Client: Which surface does my nanobody cover on this DRBM domain-containing protein from Weeksellaceae?

Target: MVADIEQLKQTIQAKGFRVEHYESPMQFNIIVQTKTGDHCFGEIFTGCNVNERIIIKNRACEKLKELIKQN

Starting binder: QVQLQESGGGLVQAGGSLRLSCAGSGRTFSLYNIAWFRQAPGKEREFVSSISSSGRATVYRDSVKGRFTIARDNAANAVYLQMNSLKPEDTAVYYCAAWNPADTTLYWGQGTQVTVSS

This is the structural model for those sequences.
């Protein structure tokens, strides 16, 4: 699931959309610029344990897959 | 839907301070995470700092840690960026942006100019 993020970014970029990826111990956020507007997928996670961070990242990946299907 | 307006930019000498404000409209402003971005002429937009909707979590780009502080006042529908020890390389238009997990649309303000002279 999390290992798919680079493939998802490549797919989005191939559709002509701009992607910004912000990842550190403190956050995981992907910004995608589409023709209908910008979207941000992810969260700020100071204080989250490792399992919570994995859940957040997996949810972001699922929403990115949904964005790809809609565009 | 949320609308954002930045203020507090201006001209300041290196070593000085400015406080930027991001004023939000709408009843749900407190549900949004807020980030500051900046863009200098001829450069790509870059992340500066962010704060969670509750105000409990903050993130800073490494180059501003210790100099900039982000805070929010949800009763006032505002987020602030206190910028101390300003350097010429901090010169940019500063934008605030808002998002949350339920509404992934990224809402942008209009920007406020910060100019740091040497």
């Amino acid at each position: 699931m999390v290992a798919d993020i680079e493939q998802l970014k490549q797919t989005i970029q191939a559709k002509g959309f701009r992607v910004e990826h912000y990842e550190s111990p403190m956050q995981f956020n992907i910004i995608v610029q589409t023709k209908t507007g910008d979207h941000c997928f992810g969260e700020i996670f100071t204080g989250c344990n490792v399992n919570e961070r994995i859940i957040i990242k997996n949810r972001a990946c699922e929403k990115l897959k949904e964005l790809i299907k809609q565009n | 839907q949320v609308q954002l307006q930045e203020s507090g930019g201006g001209l300041v000498q290196a070593g000085g301070s400015l406080r930027l404000s991001c004023a939000g409209s709408g009843r749900t402003f407190s549900l949004y995470n807020i980030a500051w971005f900046r863009q200098a002429p001829g450069k790509e937009r870059e992340f500066v700092s962010s704060i969670s909707s509750s105000g409990r979590a903050t993130v800073y780009r490494d180059s501003v840690k210790g100099r900039f502080t982000i805070a929010r006042d949800n009763a006032a529908n505002a987020v602030y960026l206190q910028m101390n020890s300003l350097k010429p390389e901090d010169t940019a238009v500063y934008y605030c942006a808002a998002w949350n997990p339920a509404d992934t649309t990224l809402y942008w303000g209009q920007g406020t100019q910060v100019t740091v002279s040497s």

Consultant: It covers a face of beta strands, plus nearby loops and one spot on a helix. Every structure and binding verdict here is a prediction from a modeled interface, not a measurement. Numbering runs sequentially along each chain, without an antibody scheme.

Client: I'll call the best design so far the parent. Its S50, in CDR2, rests against target I44. Is the S50R mutant predicted to bind more tightly?

Consultant: No; predicted binding is weaker. The mutant has no reliable placement, but arginine may be too long for this space and poorly matched to a hydrophobic neighbor.

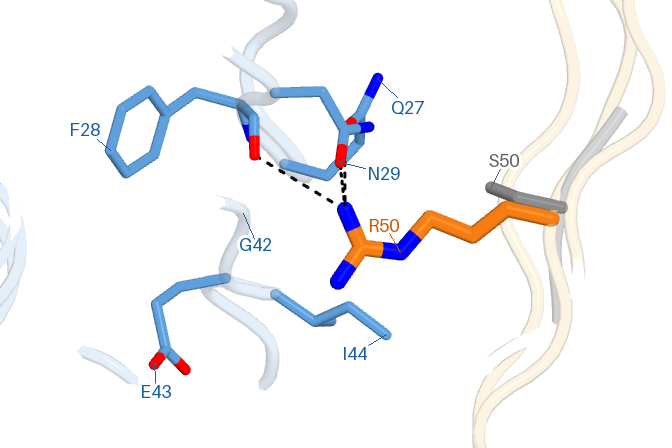
S50R, with the old side chain gray, the new one orange, and target residues including Q27 and I44 blue. In every panel, a dashed line is a polar contact in that particular model; the text goes by what most predictions agree on, which may be fewer bonds.

Client: Binder I51 grazes target I44. In CDR3, W99 lies against target N29, C40 and I44 and hydrogen-bonds to the G42 backbone. Is I51M/W99Y a weaker or stronger partner?

Consultant: Much weaker, the prediction suggests, and its position is uncertain. Tyrosine may fail to reproduce tryptophan's broad ring and hydrogen bond, though I51M could contribute.

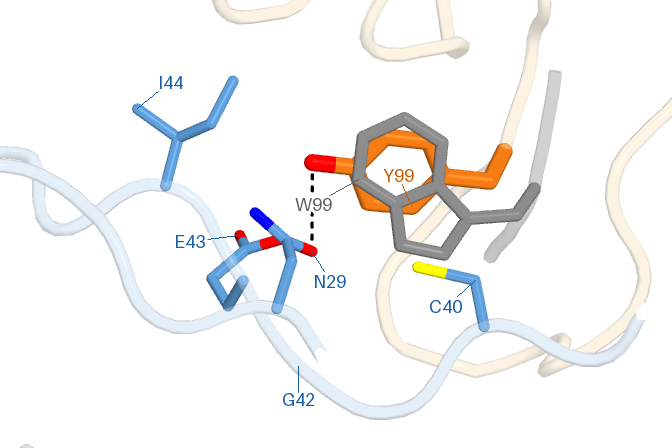
W99Y beside target N29, C40, G42 and I44.

Client: V59, in CDR2, touches target M26 and Q27. L106, in CDR3, contacts target I31, D38, H39 and C40, pairing backbones with D38. Is V59Y/L106Q expected to enhance or reduce affinity?

Consultant: Expected to reduce it greatly. No dependable complex emerges. Burying a polar glutamine where leucine meets target I31 could be costly, as could the added bulk at binder 59.

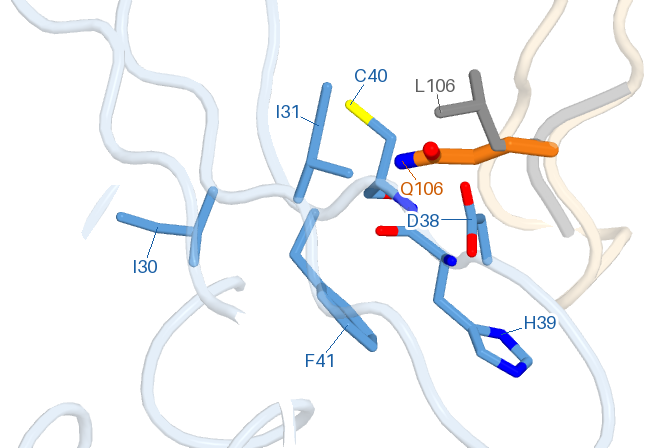
L106Q laid onto the parent's pose, near target I31, D38, H39 and C40.

Client: In CDR2, S52 brushes target I44 and T58 brushes target M26. With that same leucine also replaced, is S52D/T58Q/L106I an upgrade or a downgrade?

Consultant: A predicted downgrade. Binder D52 settles against target I44, Q58 has no lasting contact, and I106 keeps leucine's partners. Binder E44 adds contact with target R18, but W99 loses its hydrogen bond to target G42. That loss may matter, though it can't be traced to one replacement.

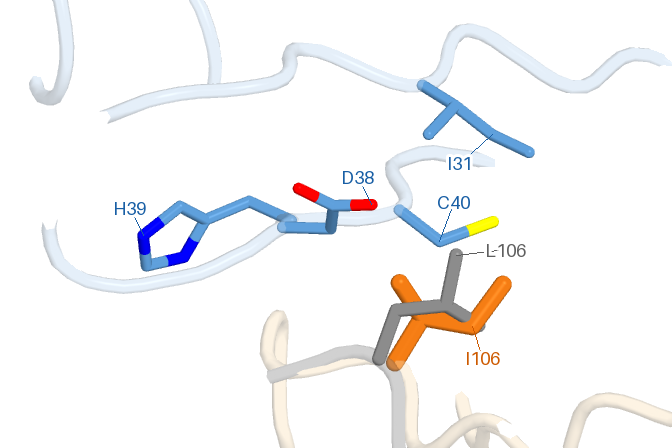
L106I among target I31, D38, H39 and C40.

Client: What would you expect from T58Q/W99V/L106W? It changes the light contact with target M26 and two CDR3 side chains bordering target C40.

Consultant: Expect far weaker binding, likely. Without a trustworthy structure, I can only suggest that valine leaves a gap at binder 99 while tryptophan crowds 106.

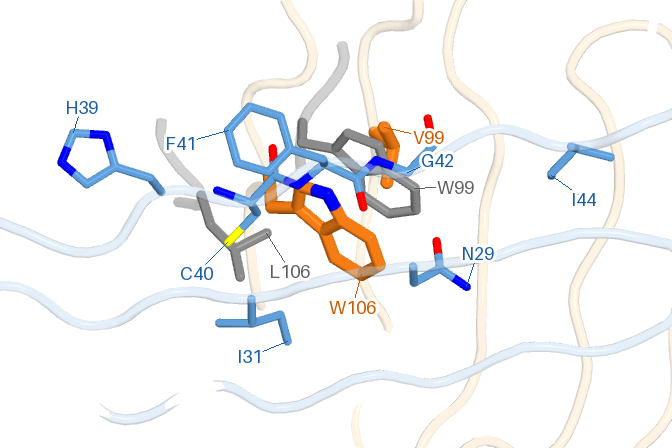
L106W and W99V near target N29, I31, C40 and I44.

Client: N33, in CDR1, hydrogen-bonds to target E43 and touches I44. Is N33H/L106P, which also replaces the leucine paired with target D38, predicted to bind more tightly?

Consultant: No; computed binding is much weaker, with no settled arrangement. Proline lacks a backbone NH and restricts the chain, so it may disrupt backbone pairing. Histidine's share is unknown.

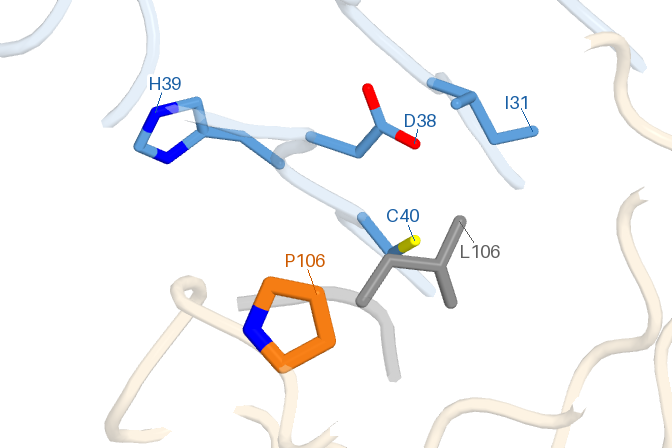
L106P beside target I31, D38, H39 and C40.

Client: T104, in CDR3, hydrogen-bonds to target H39, pairs backbones with C40 and touches F41. Is W99I/T104Y, also replacing the ring against target I44, a weaker or stronger partner?

Consultant: Far weaker, it appears from the prediction, and its contacts are unresolved. Losing the indole, forcing a large ring into threonine's place, or both could explain it.

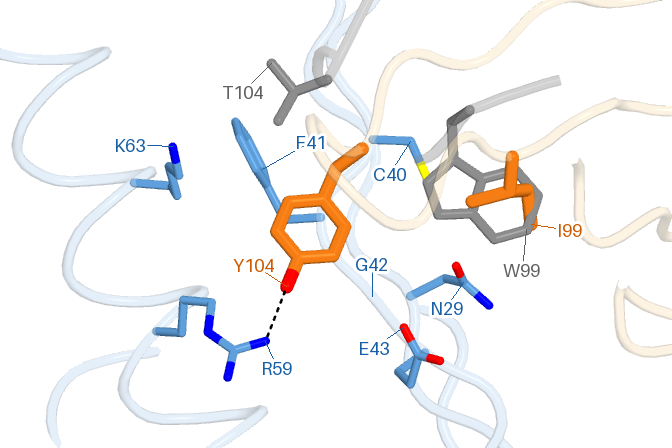
T104Y and W99I near target N29, C40, F41 and G42.

Client: A57, in CDR2, sits against target T46. Is A57S expected to enhance or reduce affinity?

Consultant: Expected to enhance it, so this becomes the parent. Serine keeps that contact and hydrogen-bonds to target T46 and the F45 backbone. Binder S52 now presses against target I44, and binder R56 against target T46. The added hydroxyl probably satisfies polar groups on this loop with little extra bulk.

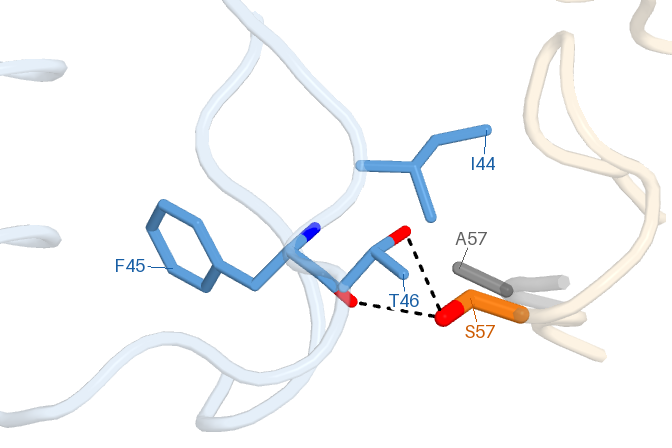
A57S beside target I44, F45 and T46.

Client: On that parent, is L106V, shortening the side chain against target I31 and C40, an upgrade or a downgrade?

Consultant: A large predicted downgrade, with no credible docking. This replacement stands alone, so it shows that binder 106 is sensitive. Hydrophobicity seems insufficient: valine has less reach and branches closer to the backbone.

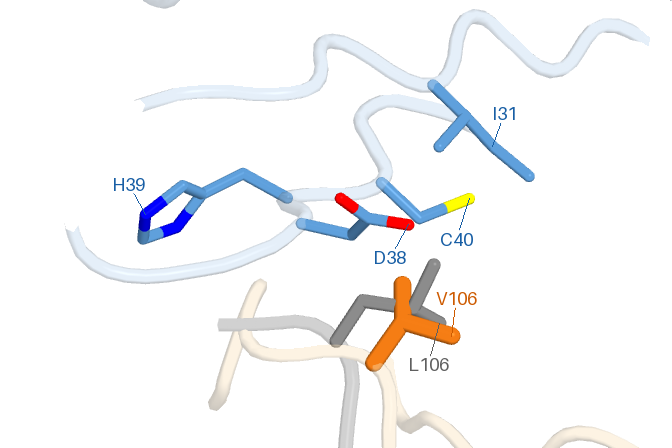
L106V among target I31, D38, H39 and C40.

Client: Binder W99 now also hydrogen-bonds to target N29, while T104 retains target C40 and F41. What would you expect from W99M/T104N?

Consultant: Expect much weaker binding. The interface is undefined, but flexible methionine lacks the indole's flat surface and hydrogen-bond donor, and asparagine suits an extended backbone less than threonine does. Either could be responsible.

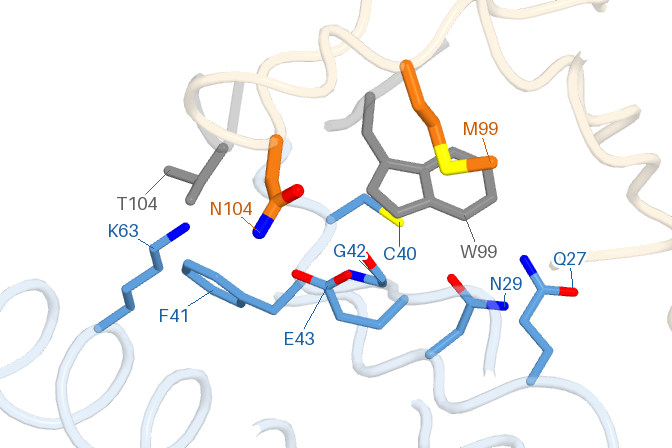
W99M and T104N near target N29, C40, F41 and G42.

Client: Is S52G/L106F predicted to bind more tightly? The old side chains lean on target I44 and the patch around target I31, respectively.

Consultant: No; predicted binding is far weaker, and no placement is convincing. Phenylalanine may fit leucine's space poorly, while glycine removes a contact and may loosen CDR2.

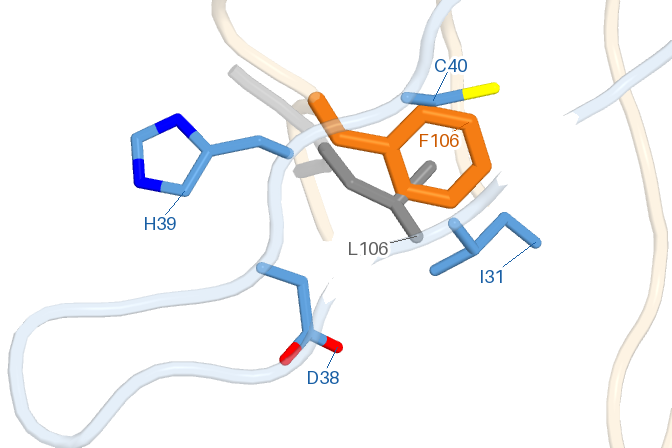
L106F beside target I31, D38, H39 and C40.

Client: Binder S50 skims target Q27 and I44. P101, in CDR3, touches target E43, and its backbone hydrogen-bonds to target K63. Is S50T/P101D/L106I, again changing the leucine beside target I31, weaker or stronger?

Consultant: Much weaker, as modeled, with uncertain geometry. Aspartate may repel target E43. The earlier mutant containing L106I suffers less, hinting that the other replacements contribute, although the parents differ.

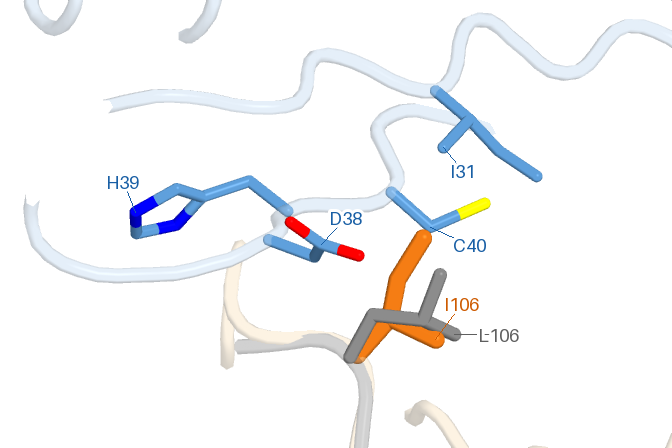
L106I laid onto the parent's pose, near target I31, D38, H39 and C40.

Client: Binder I51 just reaches target I44, while S52 lies against it. Is I51V/S52H expected to enhance or reduce affinity?

Consultant: Expected to enhance it, and both replacements carry forward. Binder H52 spans target I44 and T46, while V51 stays marginal. Target T46 loses its close contact with binder R56 and its hydrogen bond to S57. Histidine's wider surface plausibly outweighs those losses, though valine's effect isn't separated.

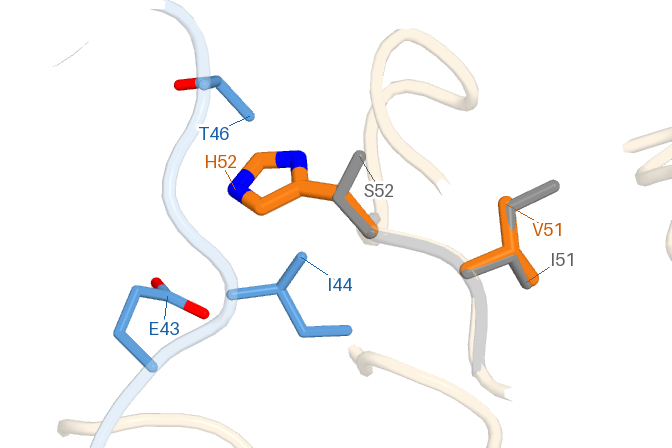
S52H and I51V near target E43, I44 and T46.

Client: Binder S50 grazes target I44, and S57 touches target T46 and bonds to the F45 backbone. T105, in CDR3, brushes target D38 and H39. Is S50G/S57G/T105Y an upgrade or a downgrade?

Consultant: A predicted upgrade, and the new parent. All three touch the target only lightly: G50 at I44, G57 from I44 to T46, and Y105 from T36 to H39. Binder R45 gains a salt bridge to target D38, H52 reaches target E43, and V59 reaches target I44. The hydrogen bonds to target F45 and K63 disappear, as does binder N33's contact with target I44. The glycines may let the binder resettle, but the replacements' own contacts don't explain the gain.

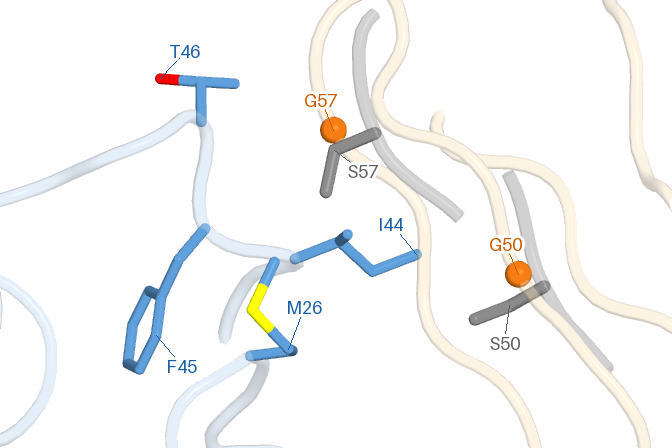
S57G and S50G near target M26, I44, F45 and T46.

Client: R56, in CDR2, now scarcely meets target T46. What would you expect from R56H?

Consultant: Expect roughly unchanged binding, so the parent stays. Histidine only skims target F45 and T46, suggesting that neither side chain contributes much here.

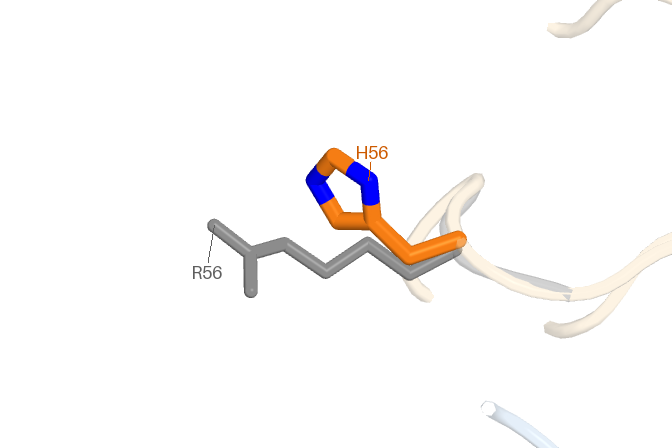
R56H, with no target residue close enough to draw.

Client: Binder R56 and G57 lightly touch that target loop, and T104 engages target H39, C40 and F41. Is R56N/G57S/T104I predicted to bind more tightly?

Consultant: No; modeled binding is weaker. Binder N56 remains peripheral, while S57 regains the target F45 bond and T46 contact. Binder P101 bonds to target K63 again and Y105 rests on target H39, but H52 leaves target E43. Binder I104 touches target H39 and F41, with a backbone hydrogen bond to H39, yet loses the pairing with C40. That loss may outweigh the gains, though no replacement is isolated.

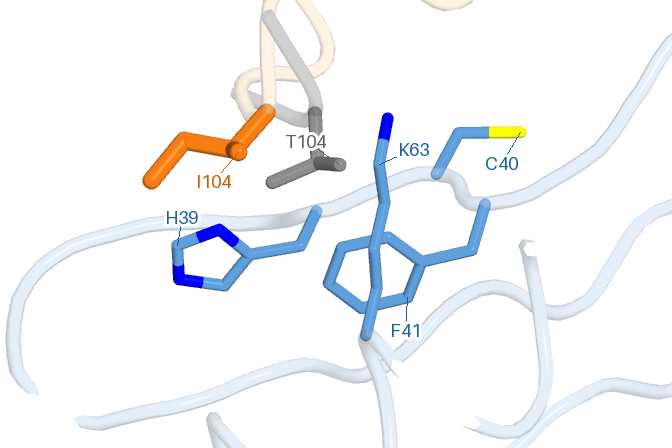
T104I beside target H39, C40, F41 and K63.

Client: Which design is best overall?

Consultant: S50G/I51V/S52H/A57G/T105Y, which has a confidently modeled interface and is predicted to bind far better than the start.

Final binder: QVQLQESGGGLVQAGGSLRLSCAGSGRTFSLYNIAWFRQAPGKEREFVSGVHSSGRGTVYRDSVKGRFTIARDNAANAVYLQMNSLKPEDTAVYYCAAWNPADTYLYWGQGTQVTVSS

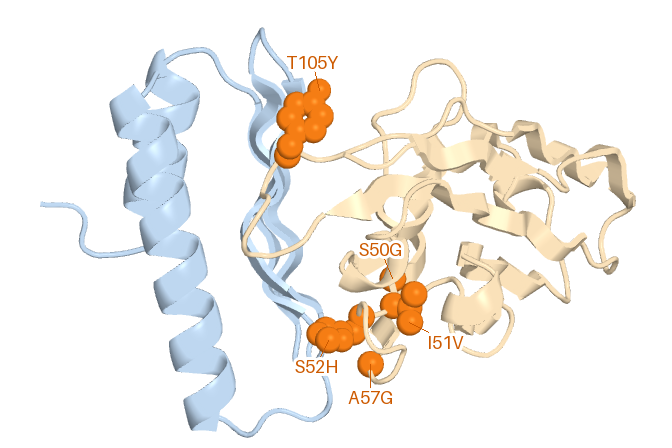
The final complex, with the target pale blue, the binder pale orange, and side chains differing from the start as orange spheres.

Client: What does this target want from a binder?

Consultant: The predictions favor a CDR3 that follows the target strand from D38 to G42. It uses tryptophan at 99 for broad contact and hydrogen bonds, threonine at 104 for compact polar contact and backbone pairing, and leucine at 106 for hydrophobic fit. Every mutant altering these fares worse, though only 106 is changed alone.

Binder F37 and F47 cover target Y22, binder E44 and R45 form salt bridges with target R18, E20 and D38, and binder W108 bonds to target D38. These framework positions go untested.

In CDR2, the predictions favor small residues at 50 and 57, and histidine at 52 alongside valine at 51, with tyrosine accommodated at CDR3 position 105. They argue against arginine at 50, shortening leucine 106, and combinations that disturb CDR3's hydrogen bonds to the target backbone.